# Designing a minibinder against a putative Se/S carrier protein-like domain

The binder covers a surface made of a helix, two strands and neighboring loops on its target, a putative Se/S carrier protein-like domain-containing protein. The effects described here, structures and outcomes alike, are computed predictions that no experiment has checked.

Target sequence: MRRKRQYIVLSFASTARAMGWEKECAARGIPGRLIPLPSEITAGCGLGWRMPPEDWQAWQSQLNDAGYDAATPVEQ

Starting binder, 78 residues: SEAERQFARELKRFPITLSFVLDRQRRLMAQLRDAYRQSPPGSREAIDRRFRRPFENLRLAERLAREDLRRRGLPENQ

The target's helix presents T15, A16, R17, M19, E22 and K23. Its strands supply R33 to P36 and L47, and one loop holds G44, C45 and G46. Each step makes two substitutions in the parent, the best binder so far. Substituted positions are always the binder's.

## 1. What do F to A at position 7 and P to F at position 54 do?

Predicted affinity is far lower, and no reliable pose emerges. In the parent, F7 rests on the target's T15, and P54, in the third helix, nestles against its P36, G46 and L47. A phenyl ring may be too bulky there, though either substitution could be responsible.

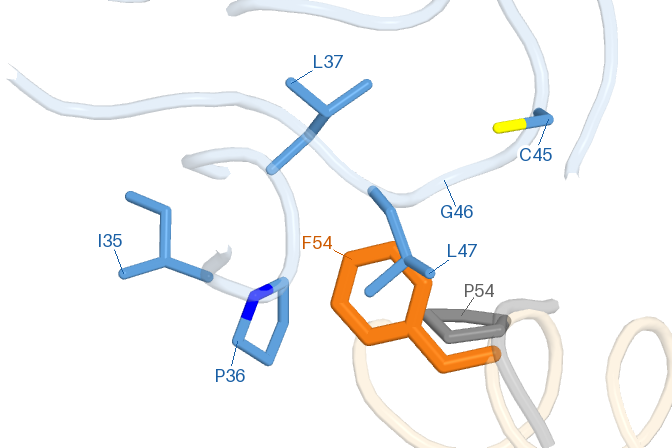
P to F at position 54, laid onto the parent's pose near P36, G46 and L47, with the old side chain gray, the new orange and the target blue. Dashes in these pictures mark polar contacts in a single prediction; the description keeps to bonds found in a majority of the models.

## 2. How do R to T at position 50 and P to S at position 54 fare?

The variant scores far below the parent, with its placement uncertain. R50 only grazes the target's P36 to S39, so losing the nonpolar ring of P54 seems the likelier cause.

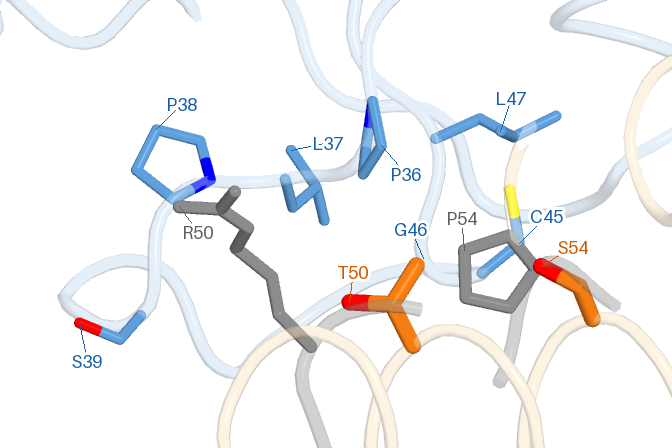
R to T at position 50 and P to S at position 54, with target residues P36 to S39 and C45 to L47.

## 3. What follows from E to A at position 10 and R to Q at position 27?

The pair is predicted to destabilize the complex greatly, leaving no dependable pose. It removes two salt bridges, from E10 to the target's R17 and from R27 to its E22. Their separate costs are unknown.

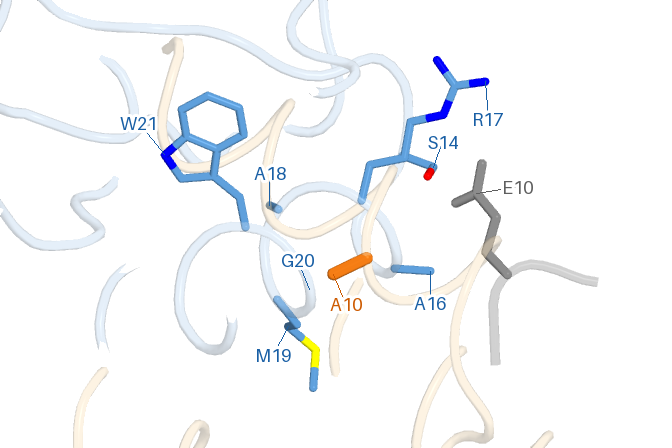
E to A at position 10, laid onto the parent's pose near S14, A16 and R17.

## 4. What about F to M at position 14 and Q to N at position 31?

Predicted affinity is lower. M14 reaches the target's A16 and R17, where F14 has no lasting contact. N31 lies against P36 but lacks Q31's hydrogen bond to the target's L34 backbone, plausibly because it is one carbon shorter.

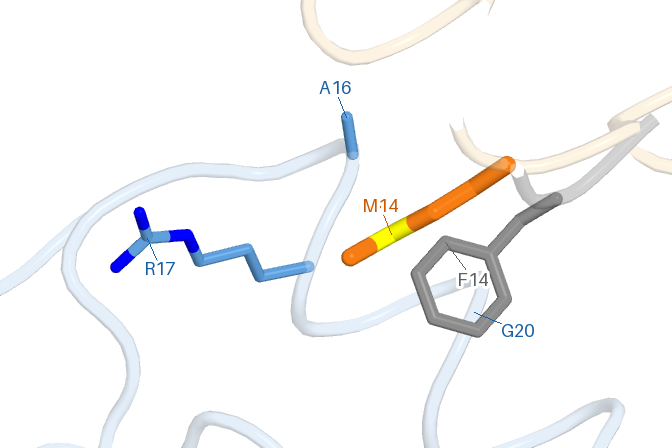
F to M at position 14, beside A16, R17 and G20.

## 5. What happens with I to V at position 16 and F to A at position 51?

This design scores far below the parent and cannot be placed with confidence. Loop residue I16 touches the target's M19, and F51 covers its P36. Trimming both may remove too much nonpolar contact.

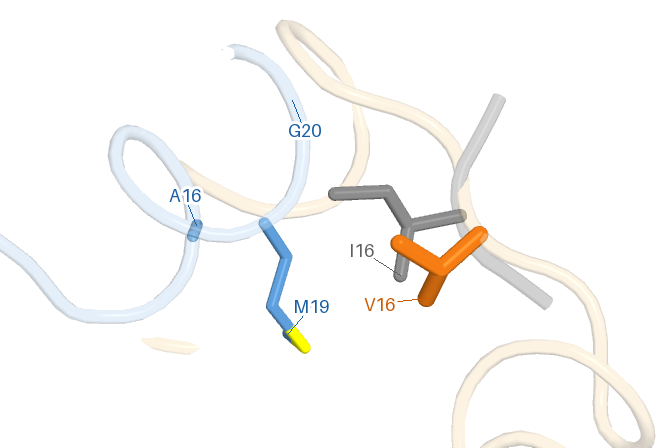
I to V at position 16, near A16, M19 and G20.

## 6. How do F to Y at position 7 and F to N at position 51 compare?

Predicted affinity is about unchanged. Y7 only brushes the target's T15 and A16, while N51 keeps the contact with P36. Position 51 apparently needs no aromatic ring.

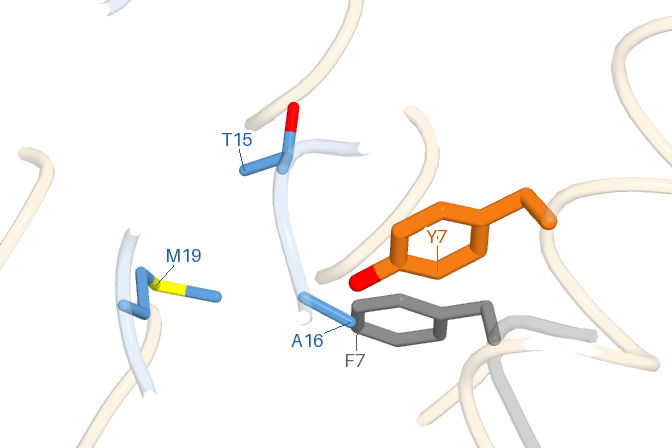
F to Y at position 7, near T15, A16 and M19.

## 7. What comes of E to D at position 10 and F to V at position 51?

The variant scores about level with the parent, which stays. D10 preserves the salt bridge to the target's R17 and hydrogen-bonds to its S14, and V51 still meets P36.

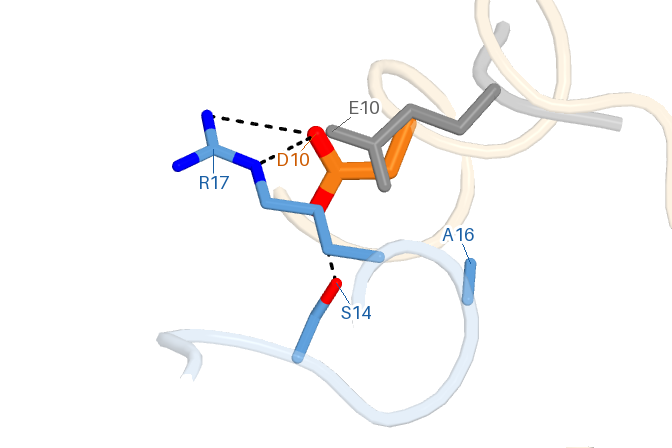
E to D at position 10, with S14, A16 and R17.

## 8. What do F to E at position 14 and R to L at position 24 bring?

Predicted affinity is far higher, and this becomes the parent. In the second helix, R24 pairs with the target's E22 and touches L34, whereas L24 lies against both M19 and L34. Leucine may suit that nonpolar patch better, although E14, now touching A16, could share the credit. The binder's L28 also reaches L47, while E10 loses its salt bridge.

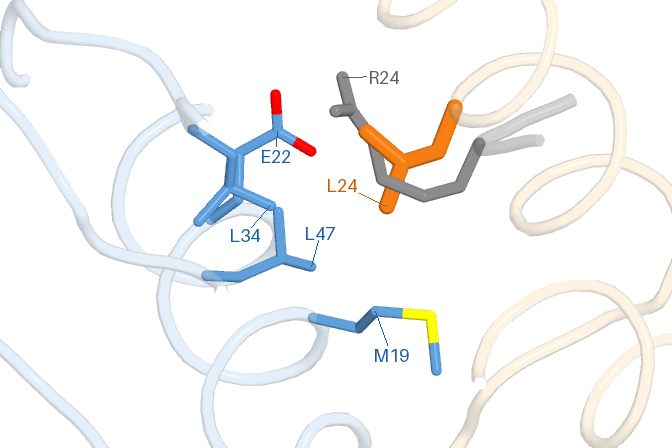
R to L at position 24, among M19, E22, L34 and L47.

## 9. What is the effect of F to Y at position 7 and N to M at position 57?

They are predicted to destabilize the complex severely. The binder adopts another pose, with neither residue in steady contact. The parent's N57 hydrogen-bonds to the target's T15 and C45 backbone, which methionine cannot reproduce. Since Y7 is tolerated in step 6, albeit in another parent, M57 is the stronger suspect.

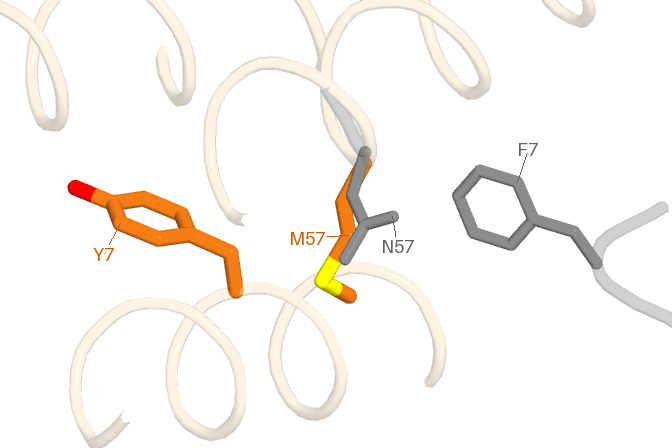
F to Y at position 7 and N to M at position 57, with the old binder laid onto the new pose.

## 10. Where do P to G at position 15 and A to E at position 30 lead?

The result scores far above the parent and replaces it. G15 keeps proline's backbone hydrogen bond to the target's K23, and position 30 stays clear of the target. Nearby, E14 gains a salt bridge to R17 and a backbone hydrogen bond to K23, and L11 meets A16. Glycine may let the loop settle more closely, but neither substitution is tested alone.

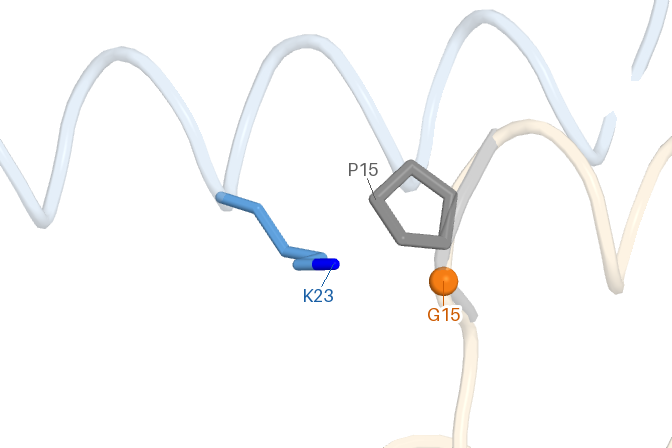
P to G at position 15, beside K23.

## 11. How do E to P at position 10 and F to L at position 51 perform?

Predicted affinity is lower. L51 retains the contact with the target's P36, and position 10 remains peripheral. However, F7 loses T15 and E14 packs less against R17, suggesting that proline disturbs the binder's first helix.

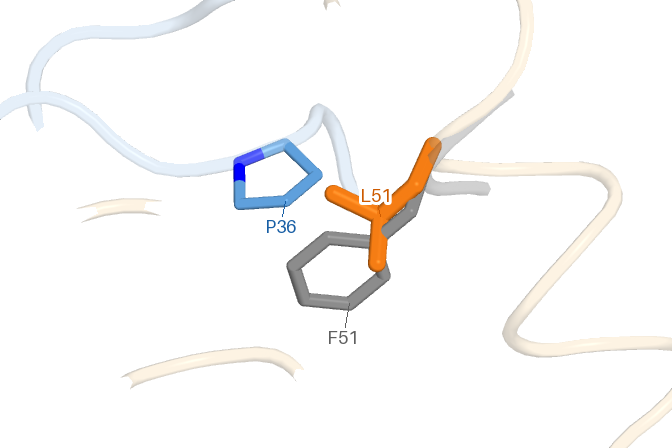
F to L at position 51, beside P36.

## 12. What results from Q to V at position 31 and P to W at position 54?

The variant scores far below the parent. V31 touches the target's P36, but gives up Q31's contacts with R33 and I35 and its hydrogen bond to L34. W54 keeps only L47 of proline's three partners, perhaps because it is too large to sit as closely.

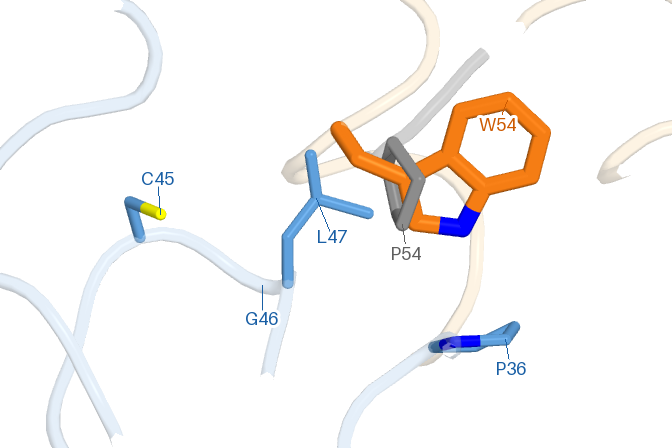
P to W at position 54, with P36, C45, G46 and L47.

## 13. What about L to I at position 24 and P to H at position 54?

Predicted affinity is much lower. Both residues keep their target partners, and H54 even adds a hydrogen bond to the G46 backbone. Elsewhere, G15 loses its bond to the target's K23 and N57 packs less against T15, but the contacts do not fully explain so large a drop.

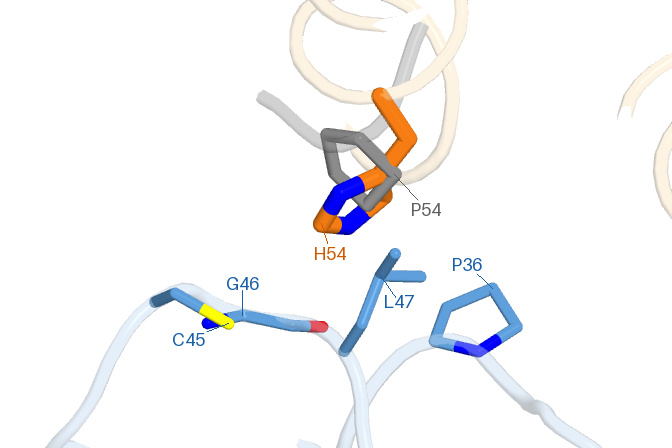
P to H at position 54, near P36, G46 and L47.

## 14. How do E to Q at position 10 and Q to V at position 31 fare?

Together they are predicted to destabilize the complex. Q10, like E10, only skims the target's S14 and A16. V31 hardly reaches the strand and has no side-chain group to bond with the L34 backbone, making it the likelier cause.

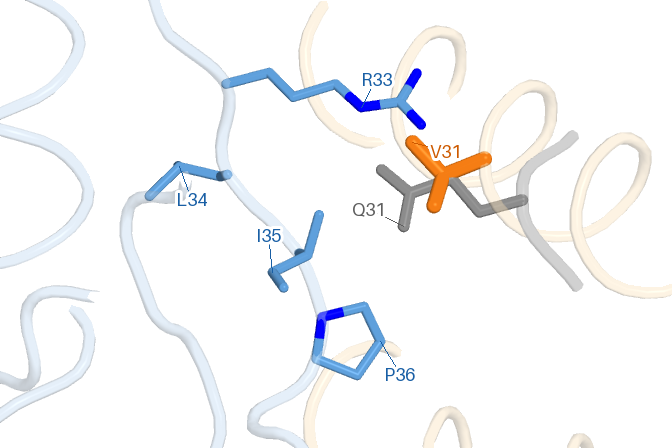
Q to V at position 31, beside R33, L34, I35 and P36.

## 15. What follows from L to N at position 11 and F to R at position 20?

This pair scores below the parent. N11 loosens the contact with the target's A16. Replacing F20, which lies across M19, E22 and K23, gains a hydrogen bond to the M19 backbone but puts a positive charge near K23. E14 also loses its links to R17 and K23. Any of these may contribute.

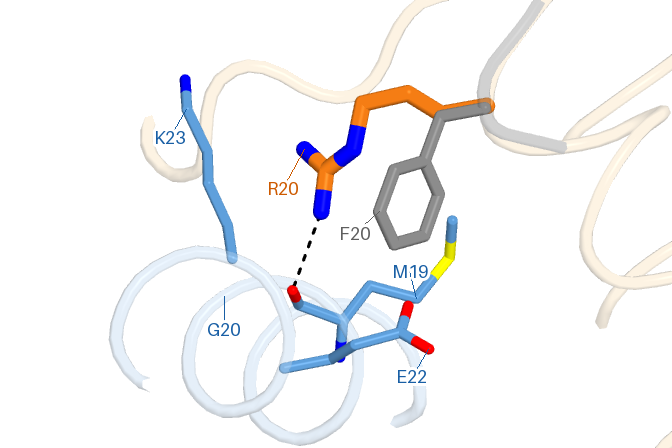
F to R at position 20, with M19, E22 and K23.

## 16. What do E to D at position 10 and E to H at position 14 do?

Predicted affinity is much the same, so the parent stays. D10 remains marginal. H14 gives up the salt bridge to the target's R17 but retains A16, G20 and the backbone bond to K23, so that charge pair appears dispensable.

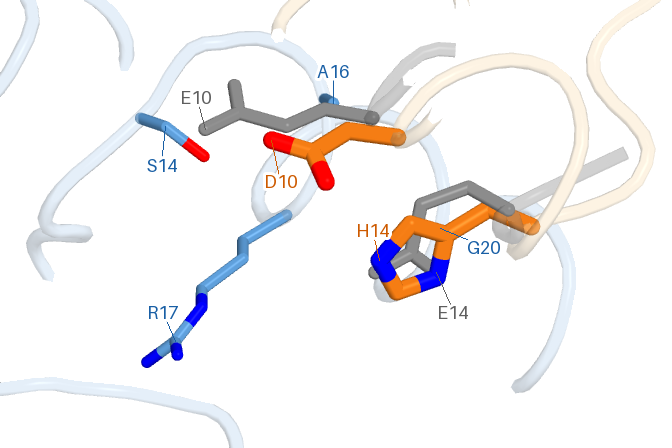
E to H at position 14 and E to D at position 10, near S14, A16, R17 and G20.

## 17. What happens with F to T at position 7 and Q to D at position 38?

The variant scores about even with the parent and is not kept. F7's contact with the target's T15 and Q38's hydrogen bond to its R2 both vanish, suggesting that neither is essential.

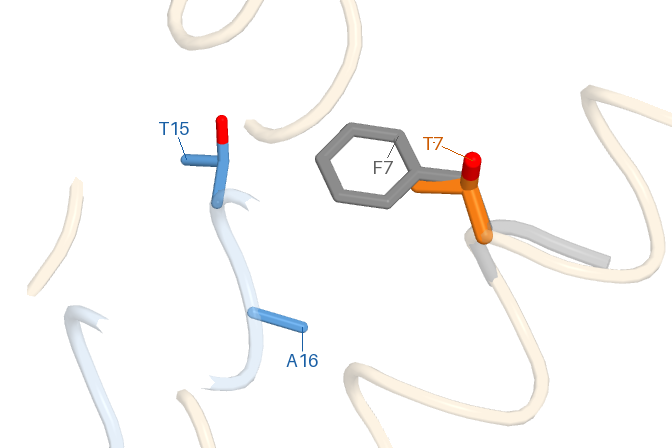
F to T at position 7, near T15 and A16.

## 18. How do F to V at position 20 and F to Y at position 51 compare?

Predicted affinity is roughly unchanged, and the parent stays. Y51 still covers the target's P36. V20 scarcely reaches M19, but the binder's V21 now touches it, possibly compensating.

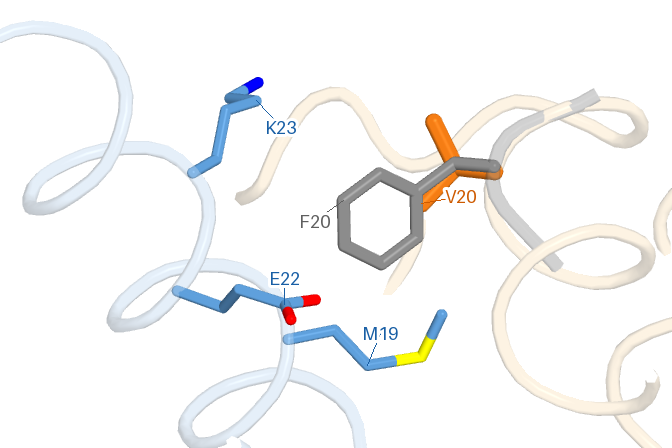
F to V at position 20, near M19, E22 and K23.

## What does this target want from a binder?

The best design comes from step 10 and scores far above the start, with a confidently predicted interface. It carries F to E at position 14, P to G at position 15, R to L at position 24 and A to E at position 30.

Final binder: SEAERQFARELKREGITLSFVLDLQRRLMEQLRDAYRQSPPGSREAIDRRFRRPFENLRLAERLAREDLRRRGLPENQ

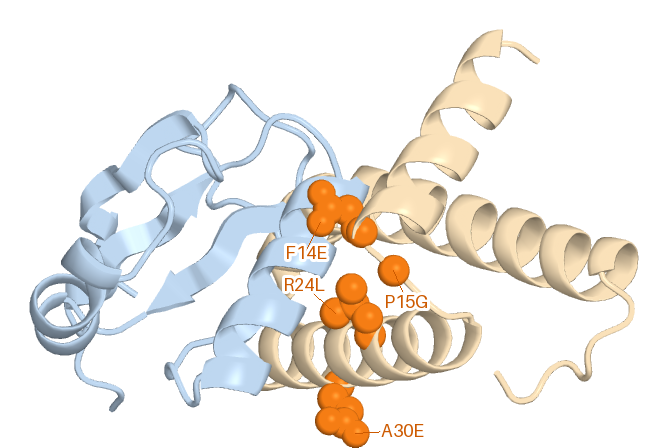
The whole final complex, with the target pale blue, the binder pale orange and side chains that differ from the start as orange spheres.

Because substitutions come in pairs, each preference is an inference. The predictions favor nonpolar cover for the target's M19 and L34, supplied by the binder's L24 with I16 and F20 nearby. They favor compact P54 against the target's P36, G46 and L47, since every variant replacing it scores far lower. Binder Q31 and N57 seem best kept as amides that hydrogen-bond to the target's L34 backbone and T15. They also favor glycine at loop position 15, which arrives together with E30, and probably R27 opposite the target's E22.

Binder positions 7, 38 and 51 appear more forgiving, and position 14 accepts glutamate or histidine. The predictions argue against proline at position 10, a positive charge at position 20 beside the target's K23, and shrinking positions 16 and 51 together.